Client: What are we starting from, and how does it sit on the target?

The target is the iron donor protein CyaY from Candidatus Paracaedibacteraceae: MTNIRALARQTLHLIAIFIEENVPEVEVEPGEEDVLIIDSHDQNFLLNYHGVTQQIWYSSAMSGAHHFALAEDGVWHCTRSKNTLDDVLSKELSHLCQRDVIIPNA

The binder is a nanobody, numbered sequentially along its chain: QVQLVESGGGLVQPGGSLRLSCAASRSFTDASDNGWYRQAPGKERESVASHFGEGTTLYADSVKGRFTISRDNAKNTVYLQMNSLKPEDTAVYYCTTINLRTHEYSWGQGTQVTVSS

Consultant: The starting design has no reliable placement on the target. All structures and outcomes here are computed, so each verdict reflects how a predicted interface is rated, with no measurement behind it. Every variant is made from the best design so far, the parent, and compared with it.

Client: The first edit is D33G, in the binder's CDR1. With no settled pose, D33 has no known partner. What happens?

Consultant: The variant ranks worse and has no dependable pose either. Glycine removes a charge and loosens the backbone, but there are no contacts to show whether either matters.

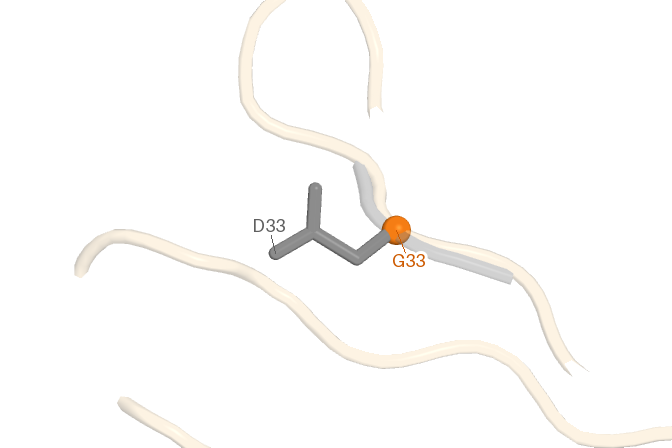
D33G with the old binder laid onto the new pose and no target residue in range; close-ups show old side chains in gray, new ones in orange and target residues in blue. Throughout, dashed lines are the polar contacts of just the one model drawn; the text follows the consensus of the predictions, so the two can differ.

Client: What about E104Y in CDR3, where the glutamate likewise has no assignable contacts?

Consultant: Predicted binding is improved, and this becomes the parent. Y104 makes no consistent contact with the target, so the effect may be indirect, perhaps through the loop's shape or the loss of a negative charge.

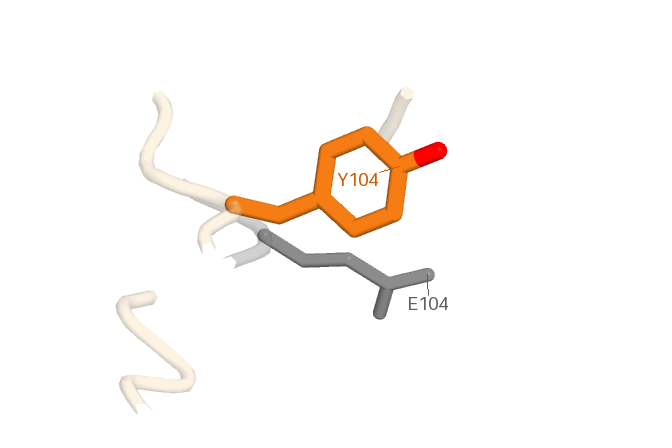
E104Y, with no target residue near enough to draw.

Client: In this parent, L100 of CDR3 rests against target H13, and its backbone hydrogen-bonds to that of target G31. How does L100R do?

Consultant: It ranks worse, and the pose becomes uncertain. A long, charged side chain may fit poorly where leucine lay against the histidine. The parent stays.

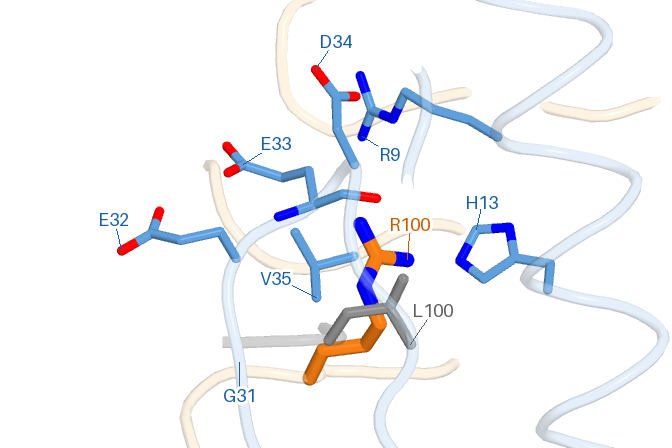
L100R among target R9, H13 and G31 through V35.

Client: Suppose L100R comes with another CDR3 edit, as T96Y/L100R. L100 has those same contacts, and T96 has no lasting ones.

Consultant: This ranks far better and is the new parent. The pose shifts, with Y96 packing against L14 and I17 on the target's helix, while R100 lies near the like charge of target R9. Binder E44 gains a hydrogen bond to the backbone of target N105, and binder S47 and I98 now meet target Q10 and P30. Binder R101, H103 and W107 give up their respective links to target E33, V28 and E21.

Since L100R alone ranks worse, the tyrosine makes the difference, probably by covering a hydrophobic patch that threonine cannot reach. T96Y is not tested on its own.

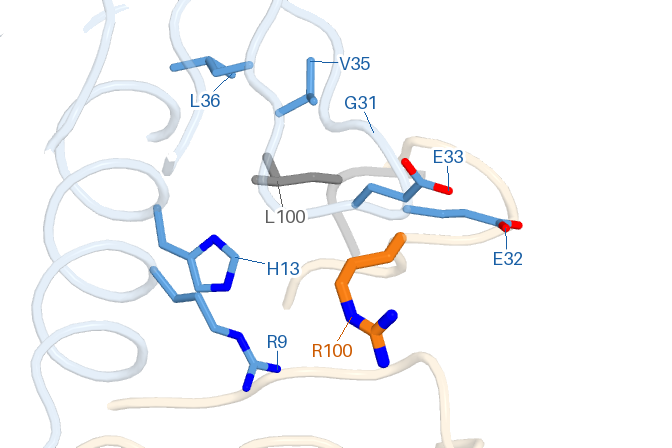
The L100R edit of T96Y/L100R, with target R9, H13, G31, E32, E33, V35 and L36.

Client: So R100 sits beside another positive charge, target R9. What does R100G do?

Consultant: The modelled interaction gets much weaker. G100 only grazes target G31, and the binder loses the packing of I98 on target P30 and Y105 on target E29. Glycine may leave CDR3 too flexible to hold those neighbours in place, outweighing any relief from repulsion.

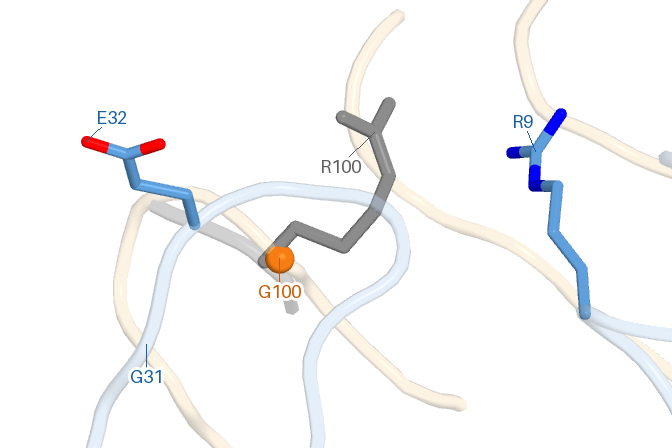
R100G near target R9, G31 and E32.

Client: Over in CDR2, F52 lies against target A6, R9 and H13. How does F52I fare?

Consultant: It ranks far worse, with no trustworthy pose. Isoleucine is still hydrophobic, but it is shorter and branched, and probably cannot replace a flat ring spread across the helix surface.

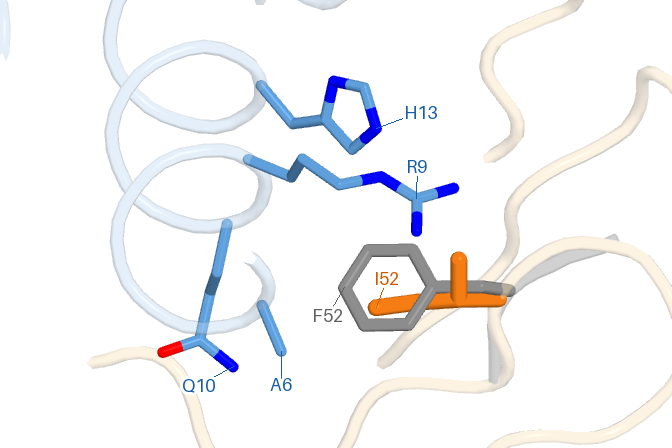
F52I laid onto the parent's pose, beside target A6, R9, Q10 and H13.

Client: Next is Y96F/Y105H. Y96 covers target L14 and I17, while Y105, also in CDR3, spans target A16, I17, E20, V28, E29 and P30.

Consultant: Predicted binding is reduced. F96 keeps I17 but loses L14. H105 contacts I17 and hydrogen-bonds to target E20 and E21, but no longer reaches the strand. The binder also loses E44's bond to target N105, H103's packing on P30 and W107's on E20. The new hydrogen bonds apparently do not repay the lost packing, though neither edit can be blamed alone.

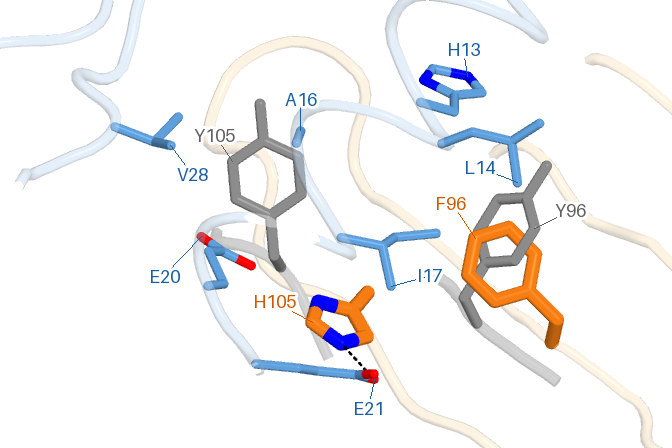
Y96F/Y105H with target H13, L14, A16, I17, E20, E21 and V28.

Client: And Y96R by itself, replacing the ring that sits on target L14 and I17?

Consultant: That ranks far worse, and the binder has no clear placement. The likely problem is a charged group pushed against hydrophobic side chains, where nothing compensates it for shedding water.

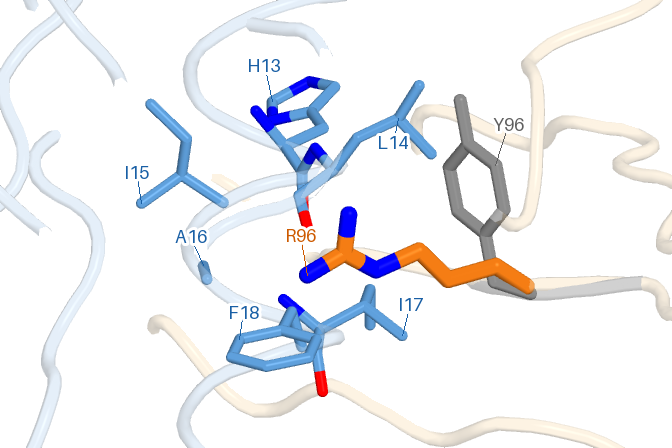
Y96R laid onto the parent's pose, with target H13 through F18.

Client: L58 in CDR2 touches target A6, L7 and Q10. What comes of L58A?

Consultant: Predicted binding is essentially unchanged, so the parent keeps its leucine. A58 retains only the contact with A6. The packing on L7 and Q10 seems to contribute little, a reminder that a residue can touch the target without being needed.

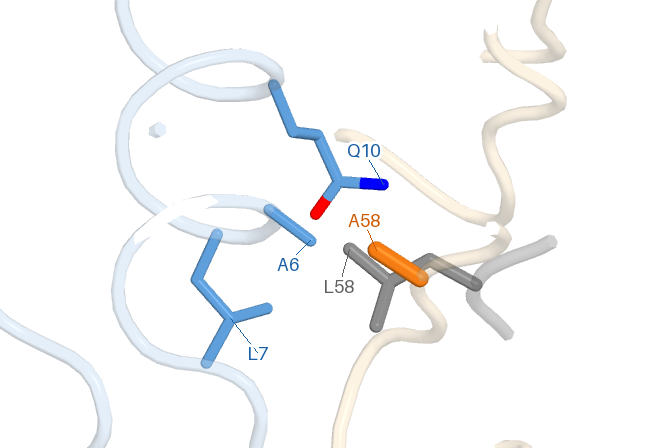
L58A beside target A6, L7 and Q10.

Client: How about R101K in CDR3? The arginine has no persistent target contact in this parent.

Consultant: The two rank about level. Lysine finds no regular partner either, and it preserves the charge, so there is probably little for the interface to notice.

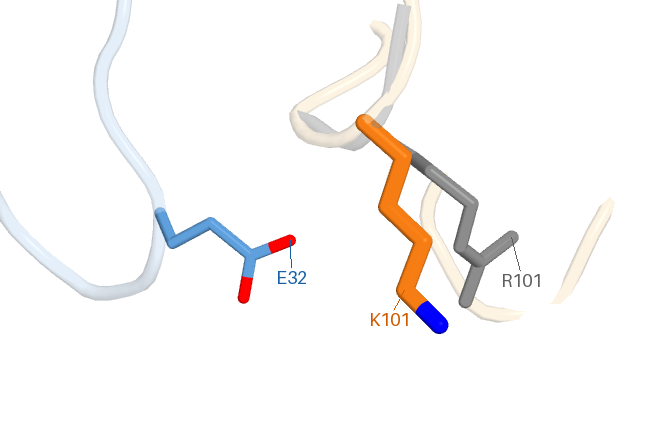
R101K with target E32.

Client: E54 in CDR2 forms a salt bridge with target R9. What is the result of E54N?

Consultant: The modelled interaction weakens sharply, and no convincing pose remains. Asparagine can hydrogen-bond, but it is shorter and neutral, which suggests that polarity alone is not enough opposite this arginine.

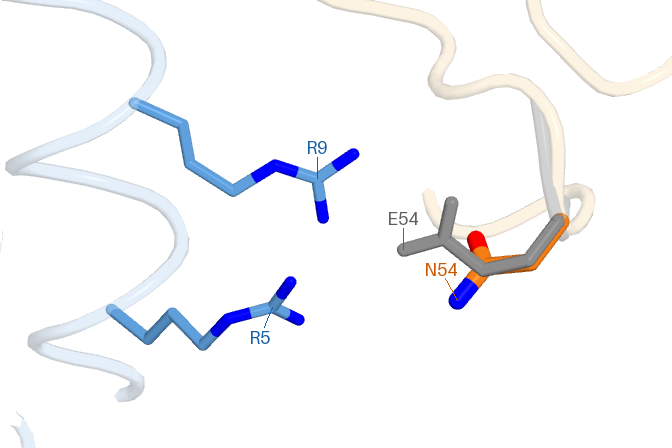
E54N laid onto the parent's pose, near target R5 and R9.

Client: And E54A, at that same salt bridge to target R9?

Consultant: It also ranks far worse and leaves the pose unresolved. With both a polar and a small nonpolar replacement faring badly, the negative charge is the likeliest requirement, although glutamate's reach may count too.

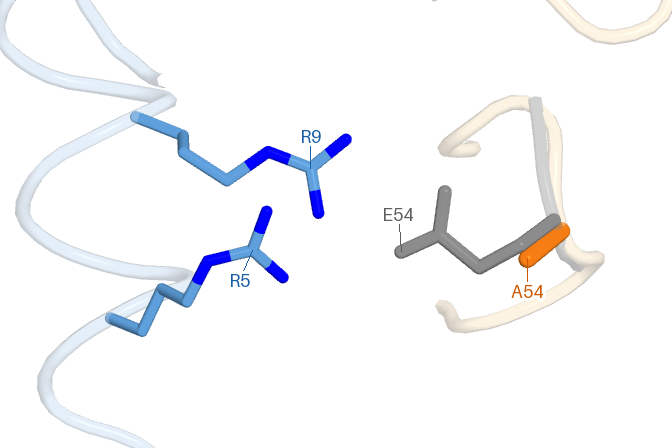
E54A laid onto the parent's pose, near target R5 and R9.

Client: Now take R101K/Y105K. R101 has no fixed partner, and Y105 has that broad footprint from target A16, I17 and E20 across to V28, E29 and P30.

Consultant: The ranking hardly moves, and the parent stays. K101 remains unengaged, while K105 packs on target A16 and E20 and makes a salt bridge with E20. Since R101K alone is neutral, the new charge pair plausibly offsets the tyrosine's lost packing.

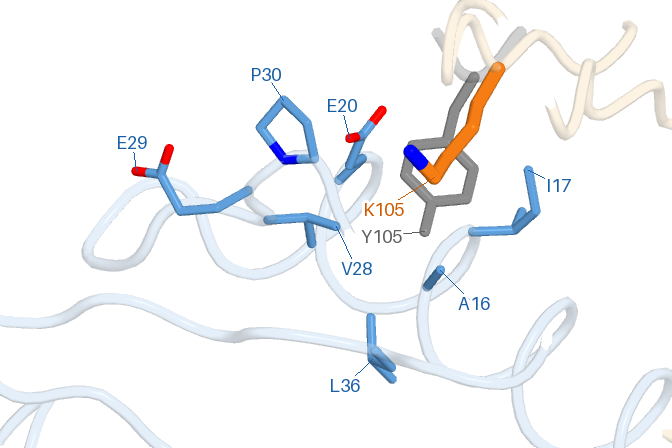
The Y105K edit with target A16, I17, E20, V28, E29, P30 and L36.

Client: What about F52Y/R100L? F52 rests on target A6, R9 and H13, and R100 is close to target R9.

Consultant: Predicted binding is greatly reduced, and the variant cannot be placed with confidence. The added hydroxyl might crowd the helix, or leucine might not suit position 100 in the shifted pose. These edits come together, so the cause stays open.

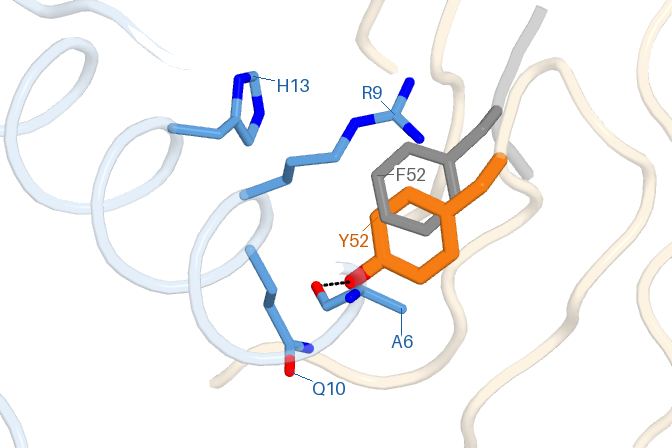
The F52Y edit with target A6, R9, Q10 and H13.

Client: H103 in CDR3 hydrogen-bonds to target E29 and packs against E29 and P30. How does H103K compare?

Consultant: It ranks better and takes over as the parent. K103 keeps the packing but not the hydrogen bond. Elsewhere, binder R45 trades a salt bridge with target E21 for a hydrogen bond to the backbone of target L14, and R100 gains one to the backbone of target E32. A positive side chain may suit this acidic stretch, but K103 shows no salt bridge, so the gain could come from those surrounding adjustments.

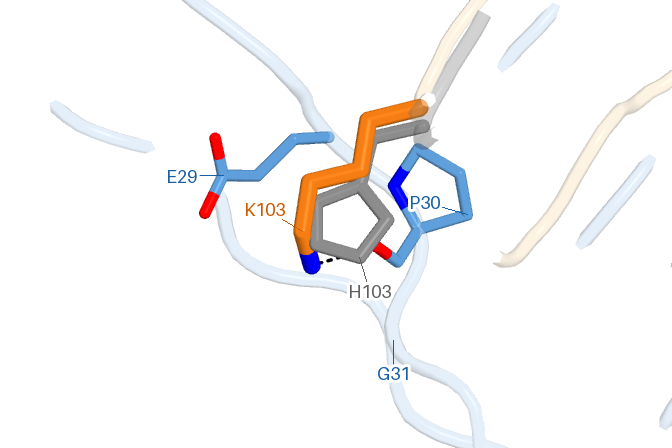
H103K against target E29, P30 and G31.

Client: Then there is D33E/Y59N. D33 now makes a salt bridge with target R9, and both hydrogen-bonds to and packs on target H13. Y59, in CDR2, has no stable contact.

Consultant: The variant ranks far worse and lacks a credible pose. Glutamate keeps the charge, but its extra length could upset the fit between R9 and H13. Losing Y59 might instead disturb the nanobody itself, and the pair cannot separate these explanations.

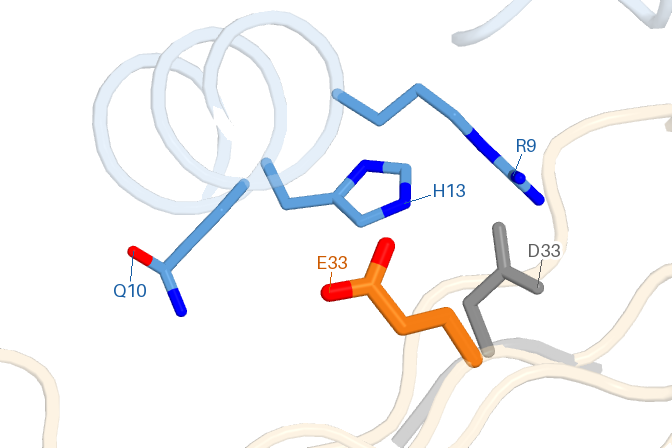
The D33E edit laid onto the parent's pose, with target R9, Q10 and H13.

Client: G53 in CDR2 makes no sustained contact with the target. What does G53S change?

Consultant: Predicted binding stays much the same, and the edit is not kept. S53 just brushes target R9. There seems to be room for a small side chain, but little for it to gain.

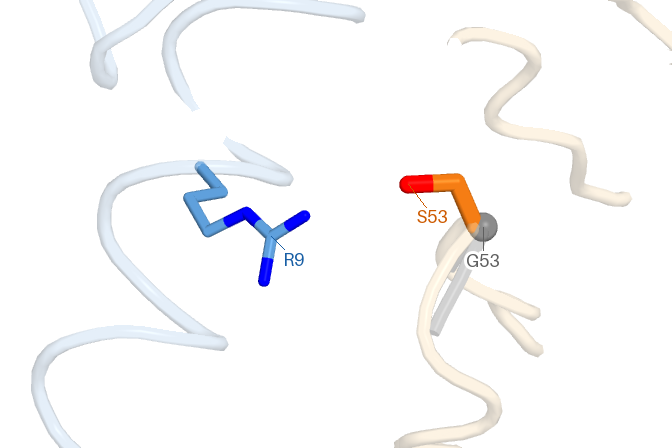
G53S near target R9.

Client: And N99D in CDR3, where the asparagine only skims target P30?

Consultant: It ranks about even with the parent, which stays. D99 skims P30 in the same way, while binder R100 loses its hydrogen bond to the backbone of target E32. That bond therefore looks dispensable.

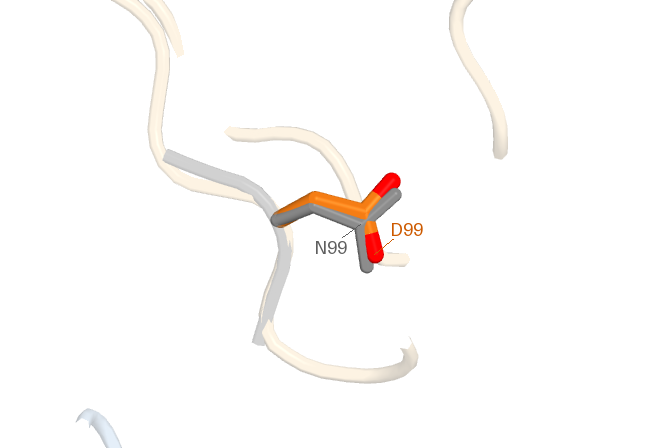
N99D, with no target residue near enough to draw.

Client: What of A31L/R100H? A31 in CDR1 has no regular contact, while R100 sits near target R9 and bonds to the backbone of target E32.

Consultant: The modelled interaction is about as strong as before, so neither edit is carried forward. L31 lightly touches target E33, and H100 packs on E33 and hydrogen-bonds to the backbone of target G31. In this pairing at least, histidine can stand in for arginine, perhaps because it too can engage the target's loop.

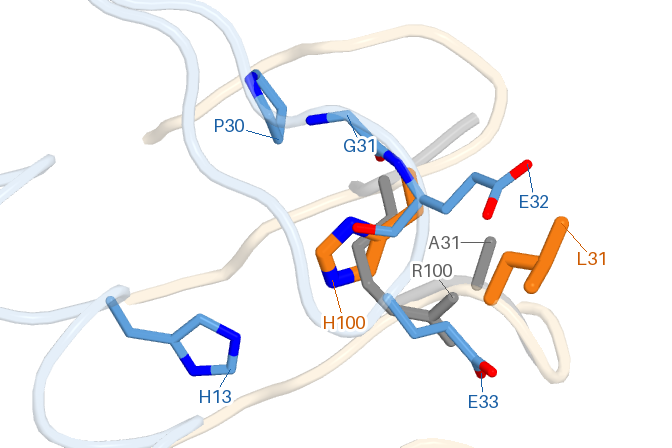
A31L/R100H with target H13 and P30 through E33.

Client: Which design comes out best overall?

Consultant: The one carrying T96Y/L100R/H103K/Y104 from the earlier E104Y edit, with all its changes in CDR3. It ranks far better than the start and has a confidently predicted interface.

Its sequence is: QVQLVESGGGLVQPGGSLRLSCAASRSFTDASDNGWYRQAPGKERESVASHFGEGTTLYADSVKGRFTISRDNAKNTVYLQMNSLKPEDTAVYYCYTINRRTKYYSWGQGTQVTVSS

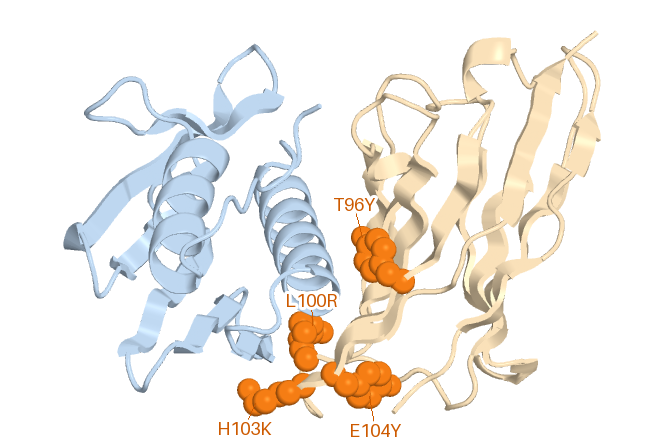
The final complex, with the target in pale blue, the binder in pale orange and the side chains that differ from the start as orange spheres.

Client: So what does this target want from a binder?

Consultant: The predictions favor covering the target's helix from A6 to E21, with CDR3 reaching over to the strand and loop at V28 to E32. The hydrophobic patch at target L14 and I17 suits tyrosine at binder position 96. Around it, binder Y37 and R45 pack on L14, and I98 and W107 on I17. Target R9 calls for acidic partners, clearly binder E54 and probably D33, with the ring of F52 alongside. Binder S47 and S50 hydrogen-bond to target Q10, though neither is tested.

Toward the target's acidic residues, the predictions favor lysine at binder 103 and accept either a broadly packing tyrosine or a salt-bridging lysine at 105. Tyrosine is preferred to glutamate at 104, despite making no steady contact. Position 100 takes arginine once Y96 is present, or histidine alongside L31, while 53, 58, 99 and 101 tolerate the substitutions tried.

The edits to avoid are arginine at 96, a neutral residue at 54, isoleucine in place of the ring at 52, and glycine at 33 or 100.